# An antibody Fv against a NO VEIN C-terminal domain

A tyrosine on a β-strand sits between a hydrophobic surface and an acidic turn, marking this site on the Protein NO VEIN C-terminal domain-containing protein from Streptomyces. The structures and binding outcomes here are all predictions, with no measured affinities behind them.

Target: MHRLAGAQPGDDRLGYDFLIHDGDATYLYEVKASIGNSGEFDLGASEVRRASHLKLDETYFIVYVSHVFDRSRRAITVLPNPFAEPELAGYQLISTQMRLRFNLD

Starting Fv: VH: EVQLVQSGAEVKKPGSSVKVSCKASGGSFRTSLFSWVRQAPGQGLEWMGVILPLFDVTDYAQKFQGRVTITADESTSTAYMELSSLRSEDTAVYYCARGDFFIHLYALAYWGQGTLVTVSS VL: NFMLTQPHSVSESPGKTVTISCTRSSGSIWKALIQWYQQRPGSAPTTVIYRGSKRPSGVPDRFSGSIDSSSNSASLTISGLKTEDEADYYCQSAPRRRLYLVFGGGTKLTVL

Computed backbone of the complex, before any changes:
């Protein structure tokens, strides 16, 4: 059984677009589309939270779709989870934002 | 049940084209990765190209770039491979193969029966 | 791009275990993109391992797949060899940045 998040309004906060069950394994996919092929993409807060806090049976993938408006050059790159196996894709952190909360009770 | 049924054997002359069909049943056509792989007599598997209808992406092995066209028709659940400018060395069994992209990624979980294409003068 | 190198042939007796290697020439091997196919003479290929170690329904658990990052290789292991395992075996992978498939040259397994 699997869930298709991309067609369901209000569910983008799950941190993935597709969830697939394959036997005991669960695969989570986040699709990132680009006009060009720079290899750069953003992860939002929900994607970061989900990809960094997986259950033991879960694996998180990025699917990068380049040249989304040019069929002749359009290509797919399947990428590992940047929080689990970053070295397999040679990820380089280009920018980040921090949201901090303090507790002084 | 997932099945792939290919069109029948063909005998072609050098310089002509061949178009092999691959009728898919079962599974999700749109999320399927369809690939064409050929095998010359006594040789190994040679990848030709692929189509993934979900993202409307195709790609071809460099050796066949310019001579091969792979298409998919969701309305008939059929994938096609057309190879032009045929030569005698194109004599081979041509397989279509399929996997669900989100389950299998780049794996070809299901294979057609093969289509023998013979190129002779 | 890269090549996948397999031994040309391997042989082993019924009941024993055989391992078929698949070495990637450049770029790091990634388990999620490693597949193994079996082809008996006169037949279409069938899938015995996908995504490095998953078995399709109907494939016996004596077939297993693994990777070794230090040698940049994948392995298909067949334990409890049976005469029906005599076939050609192909590994397959893909590069990082394209929907593009690469096959190894194939390994002929003989069960003596």
């Amino acid at each position: 059984m699997h869930r298709l998040a991309g067609a369901q309004p209000g569910d983008d906060r799950l941190g993935y677009d597709f969830l697939i069950h394959d036997g005991d394994a669960t695969y989570l996919y986040e699709v990132k589309a680009s006009i060009g092929n720079s290899g750069e993409f953003d992860l939002g807060a929900s994607e970061v939270r989900r990809a960094s806090h997986l259950k033991l049976d879960e694996t998180y993938f990025i699917v990068y779709v380049s040249h989304v408006f040019d069929r002749s050059r359009r290509a797919i790159t399947v990428l590992p989870n940047p929080f689990a196996e970053p070295e397999l894709a040679g990820y380089q952190l280009i920018s980040t934002q921090m949201r901090l909360r303090f507790n002084l009770d | 049940e997932v099945q792939l049924v290919q069109s029948g054997a063909e005998v072609k002359k050098p310089g002509s084209s061949v178009k092999v069909s691959c009728k898919a049943s079962g599974g999700s056509f749109r999320t399927s990765l369809f690939s064409w792989v050929r095998q010359a007599p006594g040789q190994g598997l040679e990848w030709m190209g692929v189509i993934l209808p979900l993202f409307d992406v195709t790609d071809y092995a460099q050796k066949f770039q310019g001579r091969v066209t792979i298409t998919a028709d969701e309305s008939t659940s059929t994938a096609y491979m057309e190879l032009s400018s045929l030569r005698s060395e194109d004599t081979a069994v041509y397989y279509c193969a399929r996997g669900d992209f989100f389950i299998h990624l780049y794996a070809l979980a299901y294979w057609g029966q093969g289509t023998l294409v013979t190129v002779s003068s | 791009n890269f090549m996948l190198t397999q031994p040309h042939s391997v042989s082993e007796s019924p009941g024993k275990t055989v391992t078929i290697s698949c070495t990637r020439s450049s770029g790091s091997i990634w388990k999620a993109l490693i597949q193994w196919y079996q082809q008996r003479p006169g037949s279409a290929p069938t899938t015995v391992i996908y995504r490095g170690s998953k078995r399709p329904s109907g494939v016996p658990d004596r077939f297993s797949g693994s990777i070794d990052s230090s040698s940049n290789s994948a392995s298909l292991t067949i334990s409890g060899l049976k005469t029906e395992d005599e076939a050609d075996y192909y590994c397959q992978s893909a590069p990082r940045r394209r929907l593009y498939l690469v096959f190894g040259g194939g390994t002929k397994l003989t069960v003596l």

Binder residues carry HC (heavy chain) or LC (light chain), and unprefixed residues belong to the target. Numbering is sequential along each chain. Each candidate is built from, and compared with, the best design so far.

## The heavy-chain loops

Problem: HC Phe101 in CDR-H3 rests against Val63 and Val78. What does HC F101N do?

Solution: It is expected to reduce affinity sharply. No reliable pose emerges, probably because a small polar amide cannot replace a ring against these valines.

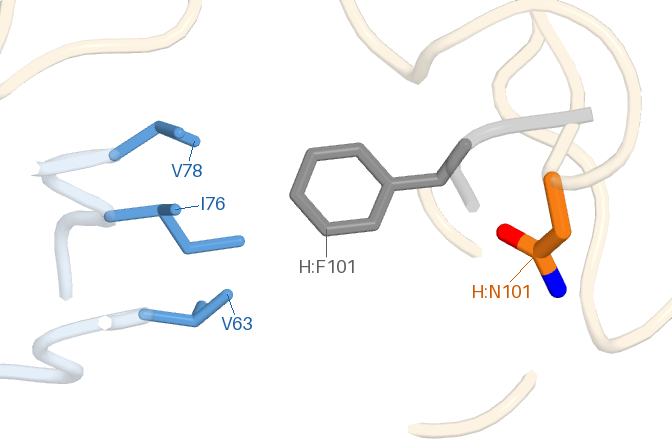
HC F101N overlaid on the earlier pose, with the old side chain gray, the new one orange, and target Val63, Ile76 and Val78 blue. Throughout, dashed lines are the polar contacts of just the one model drawn; a bond that most other predictions lack is treated as absent in the text.

Problem: HC Val57 in CDR-H2 contacts Arg74 and Ile76. How does HC V57S fare?

Solution: It ranks worse. Serine keeps Ile76 but loses Arg74, and HC Leu52 leaves Ile76. New light-chain contacts apparently cannot repay the lost nonpolar packing.

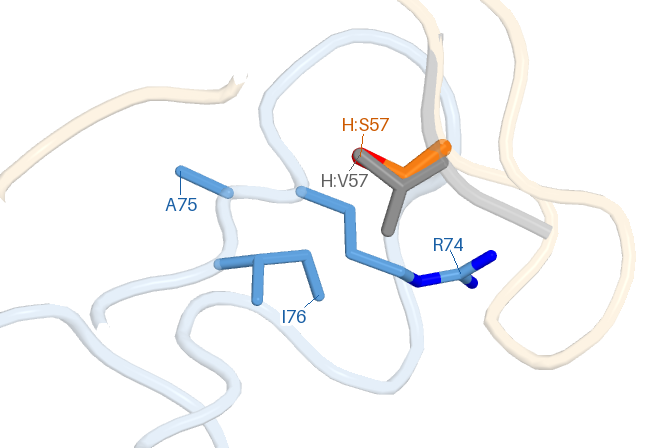
HC V57S beside Arg74 and Ile76.

Problem: HC F101H puts a different ring against Val63 and Val78. What follows?

Solution: The candidate ranks far worse and cannot be placed with confidence. Histidine is aromatic, but probably too polar for this patch.

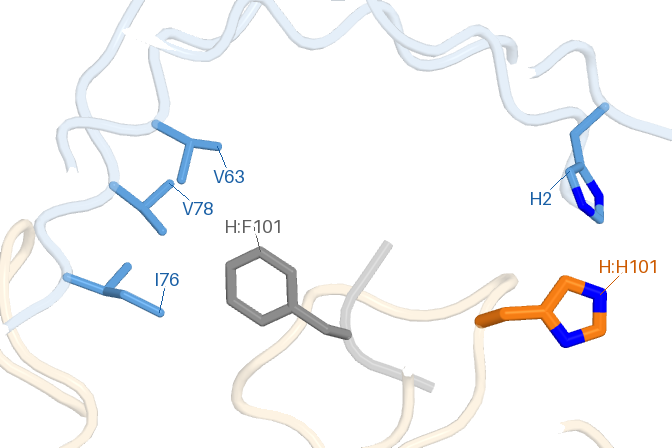
HC F101H overlaid on the earlier pose, near Val63, Ile76 and Val78.

Problem: HC Phe102 in CDR-H3 meets Phe18, Ile20 and Tyr29, and its backbone hydrogen-bonds to Tyr29. What comes of HC F102V?

Solution: A much weaker binder is expected. The pose becomes uncertain, perhaps because valine is too short to span this cluster.

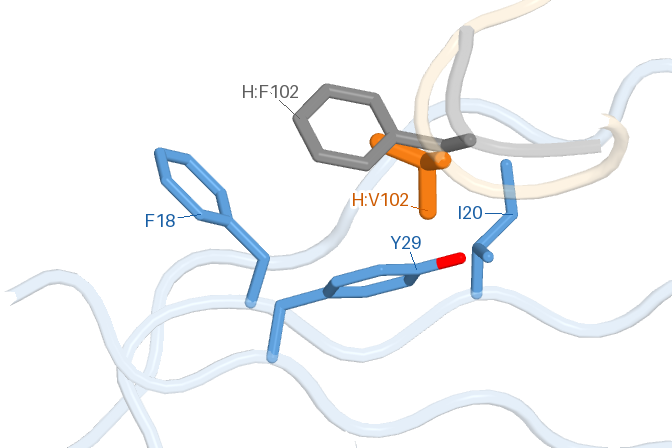
HC F102V with Phe18, Ile20 and Tyr29.

Problem: HC Thr58 in CDR-H2 only grazes Arg71. How does HC T58Y compare?

Solution: It ranks better and is carried forward. Tyrosine lies against Arg71, its broad ring plausibly giving the long arginine a surface that threonine cannot.

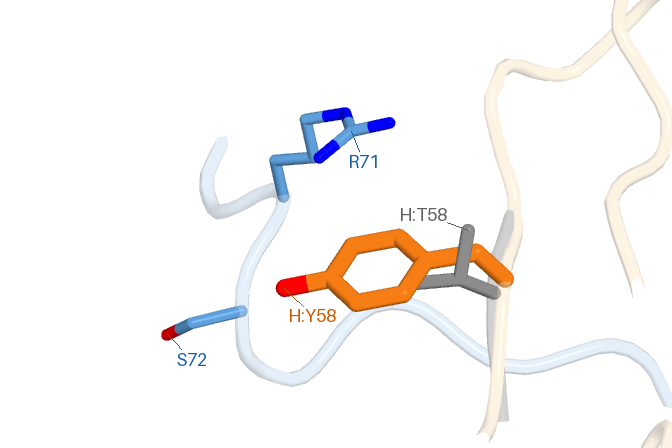
HC T58Y near Arg71 and Ser72.

## Around Asp22, Tyr27 and Tyr29

Problem: LC Arg51 in CDR-L2 leans on Tyr27 and Phe61 and hydrogen-bonds to Tyr29. What happens with LC R51V?

Solution: The mutation is expected to reduce affinity greatly. No dependable pose remains; valine presumably lacks the reach to connect these aromatic residues.

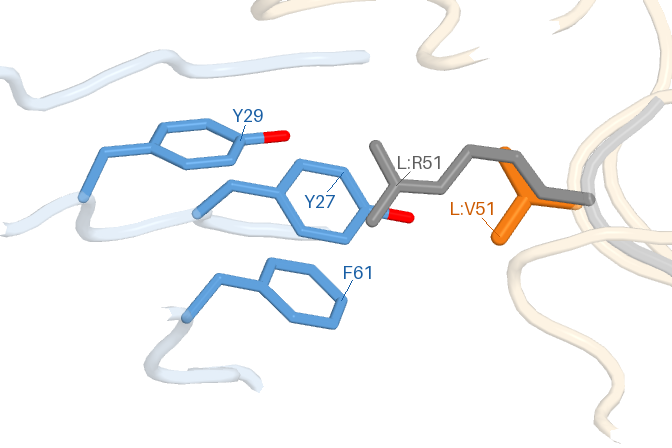
LC R51V with Tyr27, Tyr29 and Phe61.

Problem: LC Lys54 in CDR-L2 hydrogen-bonds to the Asp22 backbone. What does LC K54R change?

Solution: It is expected to enhance affinity and is kept. Arginine retains that bond, adding salt bridges to Asp22 and Asp24 and a hydrogen bond to Tyr27. Its wide, charged guanidinium group seems well suited to this acidic turn.

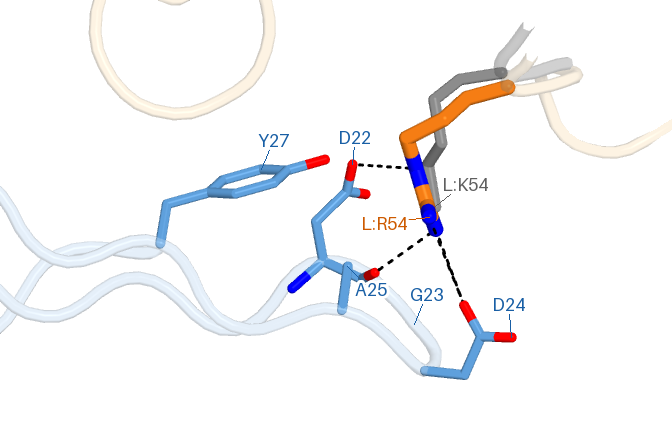
LC K54R beside Asp22, Asp24 and Tyr27.

Problem: HC Ile103 in CDR-H3 touches Asp22. Where does HC I103R rank?

Solution: It ranks about the same and is not kept. Arginine contacts Ile20, forms a salt bridge with Asp22 and bonds to the His21 backbone, while HC Leu105 loses Phe61. That loss, or the cost of stripping water from the charges, may cancel the gains.

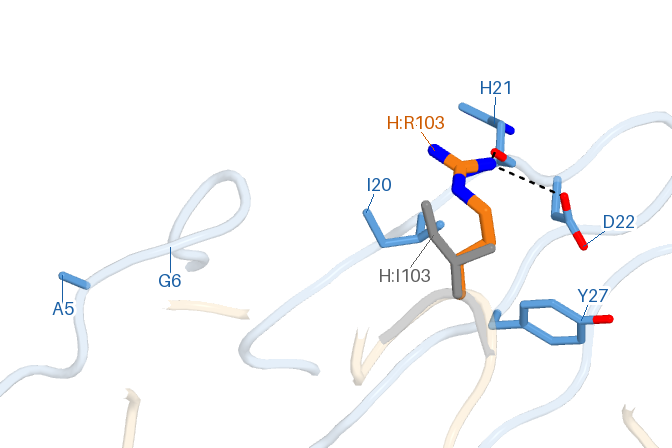
HC I103R near Ile20, His21 and Asp22.

Problem: HC Leu105 in CDR-H3 nestles among Tyr29, Phe61 and Val78. What is the effect of HC L105P?

Solution: This candidate ranks far worse. Proline merely brushes Tyr29 and Val78, and among other shifts HC Phe55 loses Val31 and Val65. Its short, rigid ring may both leave a gap and reshape the loop.

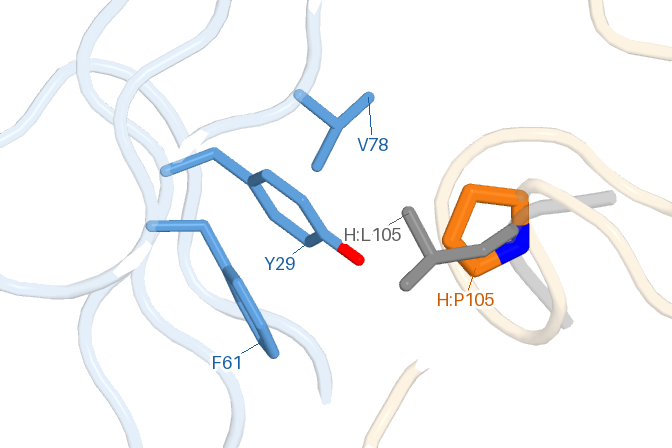
HC L105P with Tyr29, Phe61 and Val78.

## The surface around Phe61 and Val78

Problem: LC Arg96 in CDR-L3 pairs backbones with Val78, touches Leu88 and hydrogen-bonds to the Leu88 backbone. How does LC R96M fare?

Solution: It is expected to be a stronger binder and becomes the best design so far. Methionine gives up the bond to Leu88, keeps the other contacts and adds Pro80, although HC Thr31 loses Leu4. An uncharged, flexible side chain probably suits this nonpolar corner.

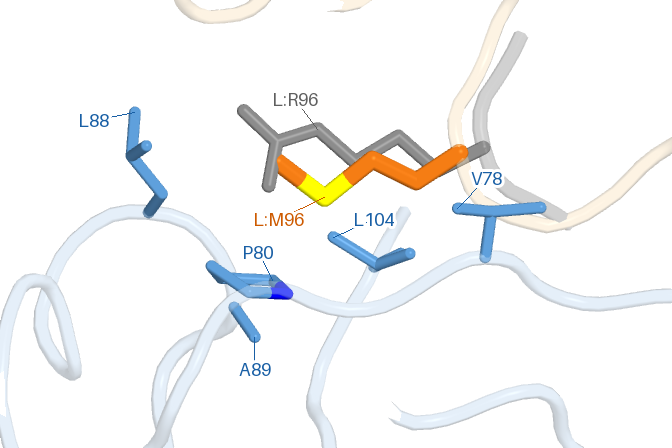
LC R96M beside Val78, Pro80 and Leu88.

Problem: LC R51I replaces the arginine linking Tyr27, Tyr29 and Phe61. What results?

Solution: It ranks worse. Isoleucine holds only Tyr27, while HC Leu105 loses Val78 and LC Arg54 loses its Tyr27 bond. Its extra bulk may explain why it costs less than valine.

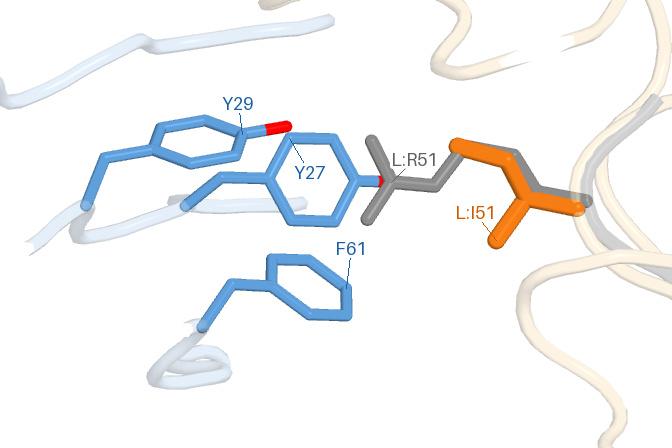
LC R51I with Tyr27, Tyr29 and Phe61.

Problem: LC R51Y offers those same aromatic residues a ring and a hydroxyl. How does it compare?

Solution: A far weaker binder is expected. Tyrosine keeps the Tyr27 contact and Tyr29 bond but misses Phe61. Losing positive charge beside the rings may matter, though the contacts do not explain why it trails isoleucine.

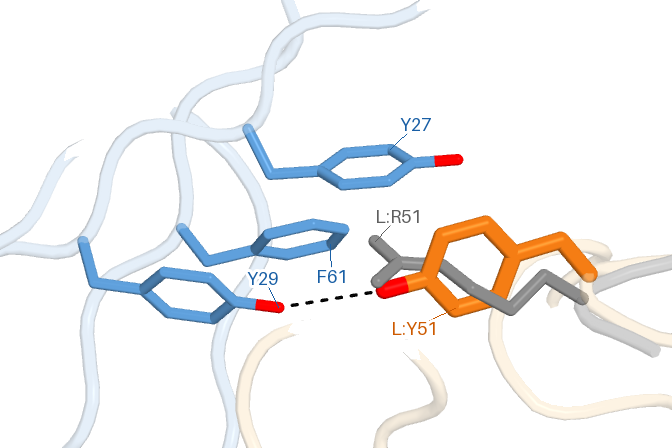
LC R51Y with Tyr27, Tyr29 and Phe61.

Problem: HC F101Y adds a hydroxyl to the ring on Val63 and Val78. What does that do?

Solution: It is expected to reduce affinity. The ring now meets Val63 and Ile76, and both it and HC Leu105 lose Val78, though the light chain gains contacts. Tyrosine costs less than asparagine or histidine, suggesting a preference for a large, wholly nonpolar ring.

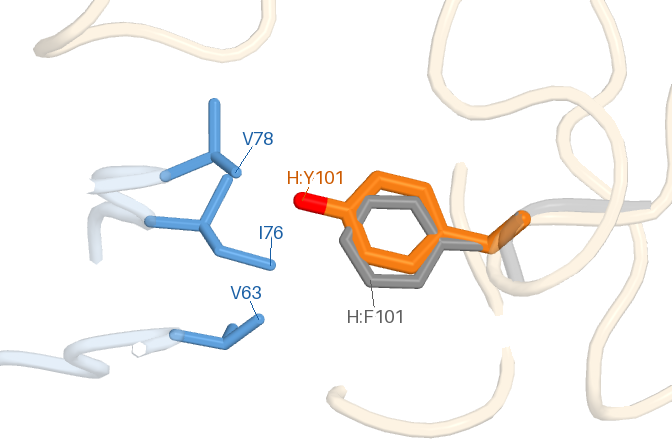
HC F101Y near Val63, Ile76 and Val78.

Problem: LC Trp30 in CDR-L1 covers Phe61, Val78, Leu79, Pro80 and Leu88. What follows from LC W30Y?

Solution: The candidate ranks worse. Tyrosine reaches only Leu88, and HC Leu105, LC Ala32 and LC Arg51 all lose Phe61. The larger indole probably supports the surrounding packing as well as its own.

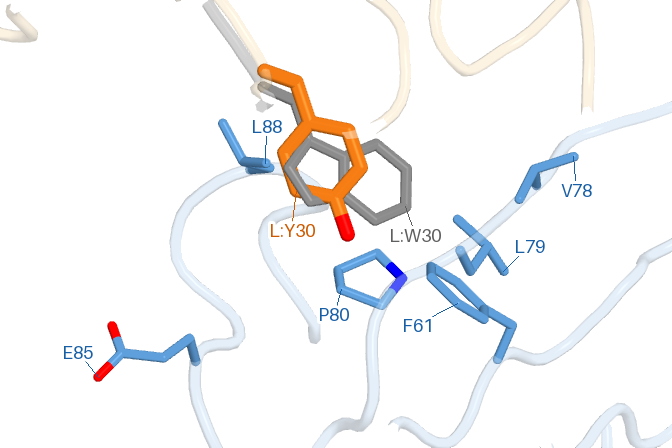
LC W30Y with Phe61, Val78, Pro80 and Leu88.

## The Tyr29 strand and its neighbours

Problem: HC F102D places a carboxylate where phenylalanine meets Phe18, Ile20 and Tyr29. What is predicted?

Solution: It ranks far worse, with no trustworthy pose. Burying a charge in this hydrophobic cluster is likely costly.

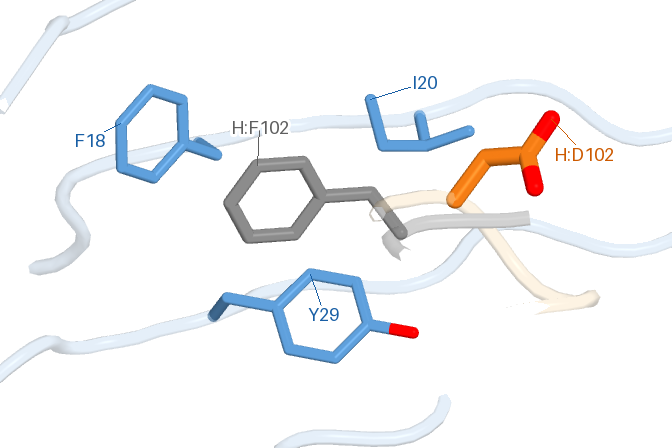
HC F102D overlaid on the earlier pose, near Phe18, Ile20 and Tyr29.

Problem: LC R51S puts a small polar residue where arginine engages Tyr27, Tyr29 and Phe61. How does it fare?

Solution: The mutation is expected to reduce affinity severely. Serine makes no lasting target contact, suggesting that polarity without reach is insufficient.

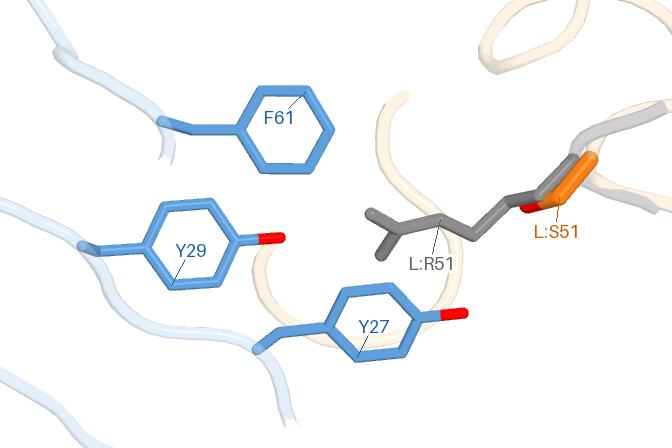
LC R51S with Tyr27, Tyr29 and Phe61.

Problem: HC F102I swaps the ring on Phe18, Ile20 and Tyr29 for a branched chain. What happens?

Solution: It is expected to be a much weaker binder. Isoleucine keeps those partners and the backbone bond and adds Leu4, so the contacts leave the result unexplained. Taken with valine and aspartate, it suggests that the large, flat ring matters.

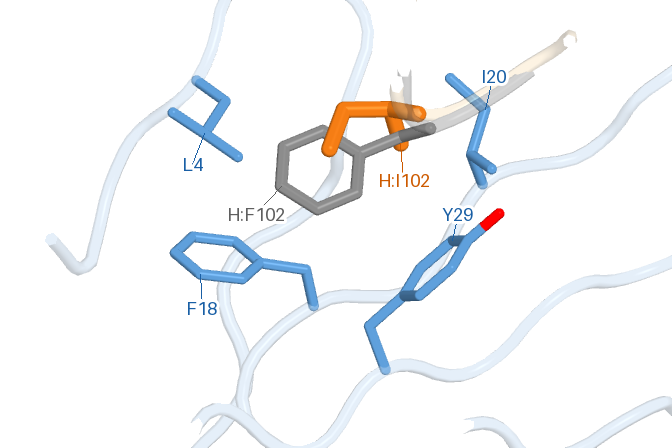
HC F102I near Leu4, Phe18, Ile20 and Tyr29.

Problem: LC Arg54 bridges Asp22 and Asp24 and bonds to Tyr27. Where does LC R54H rank?

Solution: It ranks far worse. Only the Tyr27 bond survives, probably because histidine is shorter and mostly uncharged.

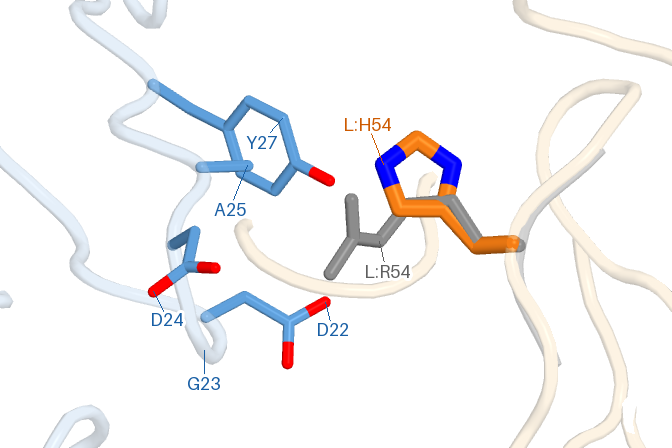
LC R54H beside Asp22, Asp24 and Tyr27.

## The whole interface

The best design overall combines HC T58Y with LC K54R/R96M and ranks far better than the start, with a confidently predicted interface.

Final Fv: VH: EVQLVQSGAEVKKPGSSVKVSCKASGGSFRTSLFSWVRQAPGQGLEWMGVILPLFDVYDYAQKFQGRVTITADESTSTAYMELSSLRSEDTAVYYCARGDFFIHLYALAYWGQGTLVTVSS VL: NFMLTQPHSVSESPGKTVTISCTRSSGSIWKALIQWYQQRPGSAPTTVIYRGSRRPSGVPDRFSGSIDSSSNSASLTISGLKTEDEADYYCQSAPMRRLYLVFGGGTKLTVL

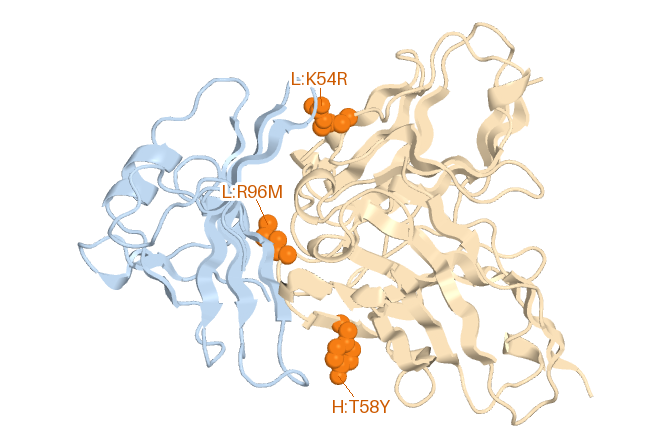
The final complex, with the target pale blue, the binder pale orange, and HC T58Y and LC K54R/R96M as orange spheres.

The predictions favor large nonpolar side chains over the target's strands: HC Phe101 on Val63 and Val78, HC Phe102 on Phe18, Ile20 and Tyr29, and HC Leu105 and LC Trp30 around Phe61 and Val78. They favor LC Arg51 against the aromatic residues and LC Arg54 at the acidic turn. At the edges, they prefer packing from HC Val57 on Arg74 and Ile76, HC Tyr58 on Arg71, and LC Met96 on Pro80 and Leu88.

They argue against shrinking the central rings or making them polar, putting proline at HC 105, and replacing either CDR-L2 arginine. An extra salt bridge alone, as at HC 103, need not improve predicted affinity.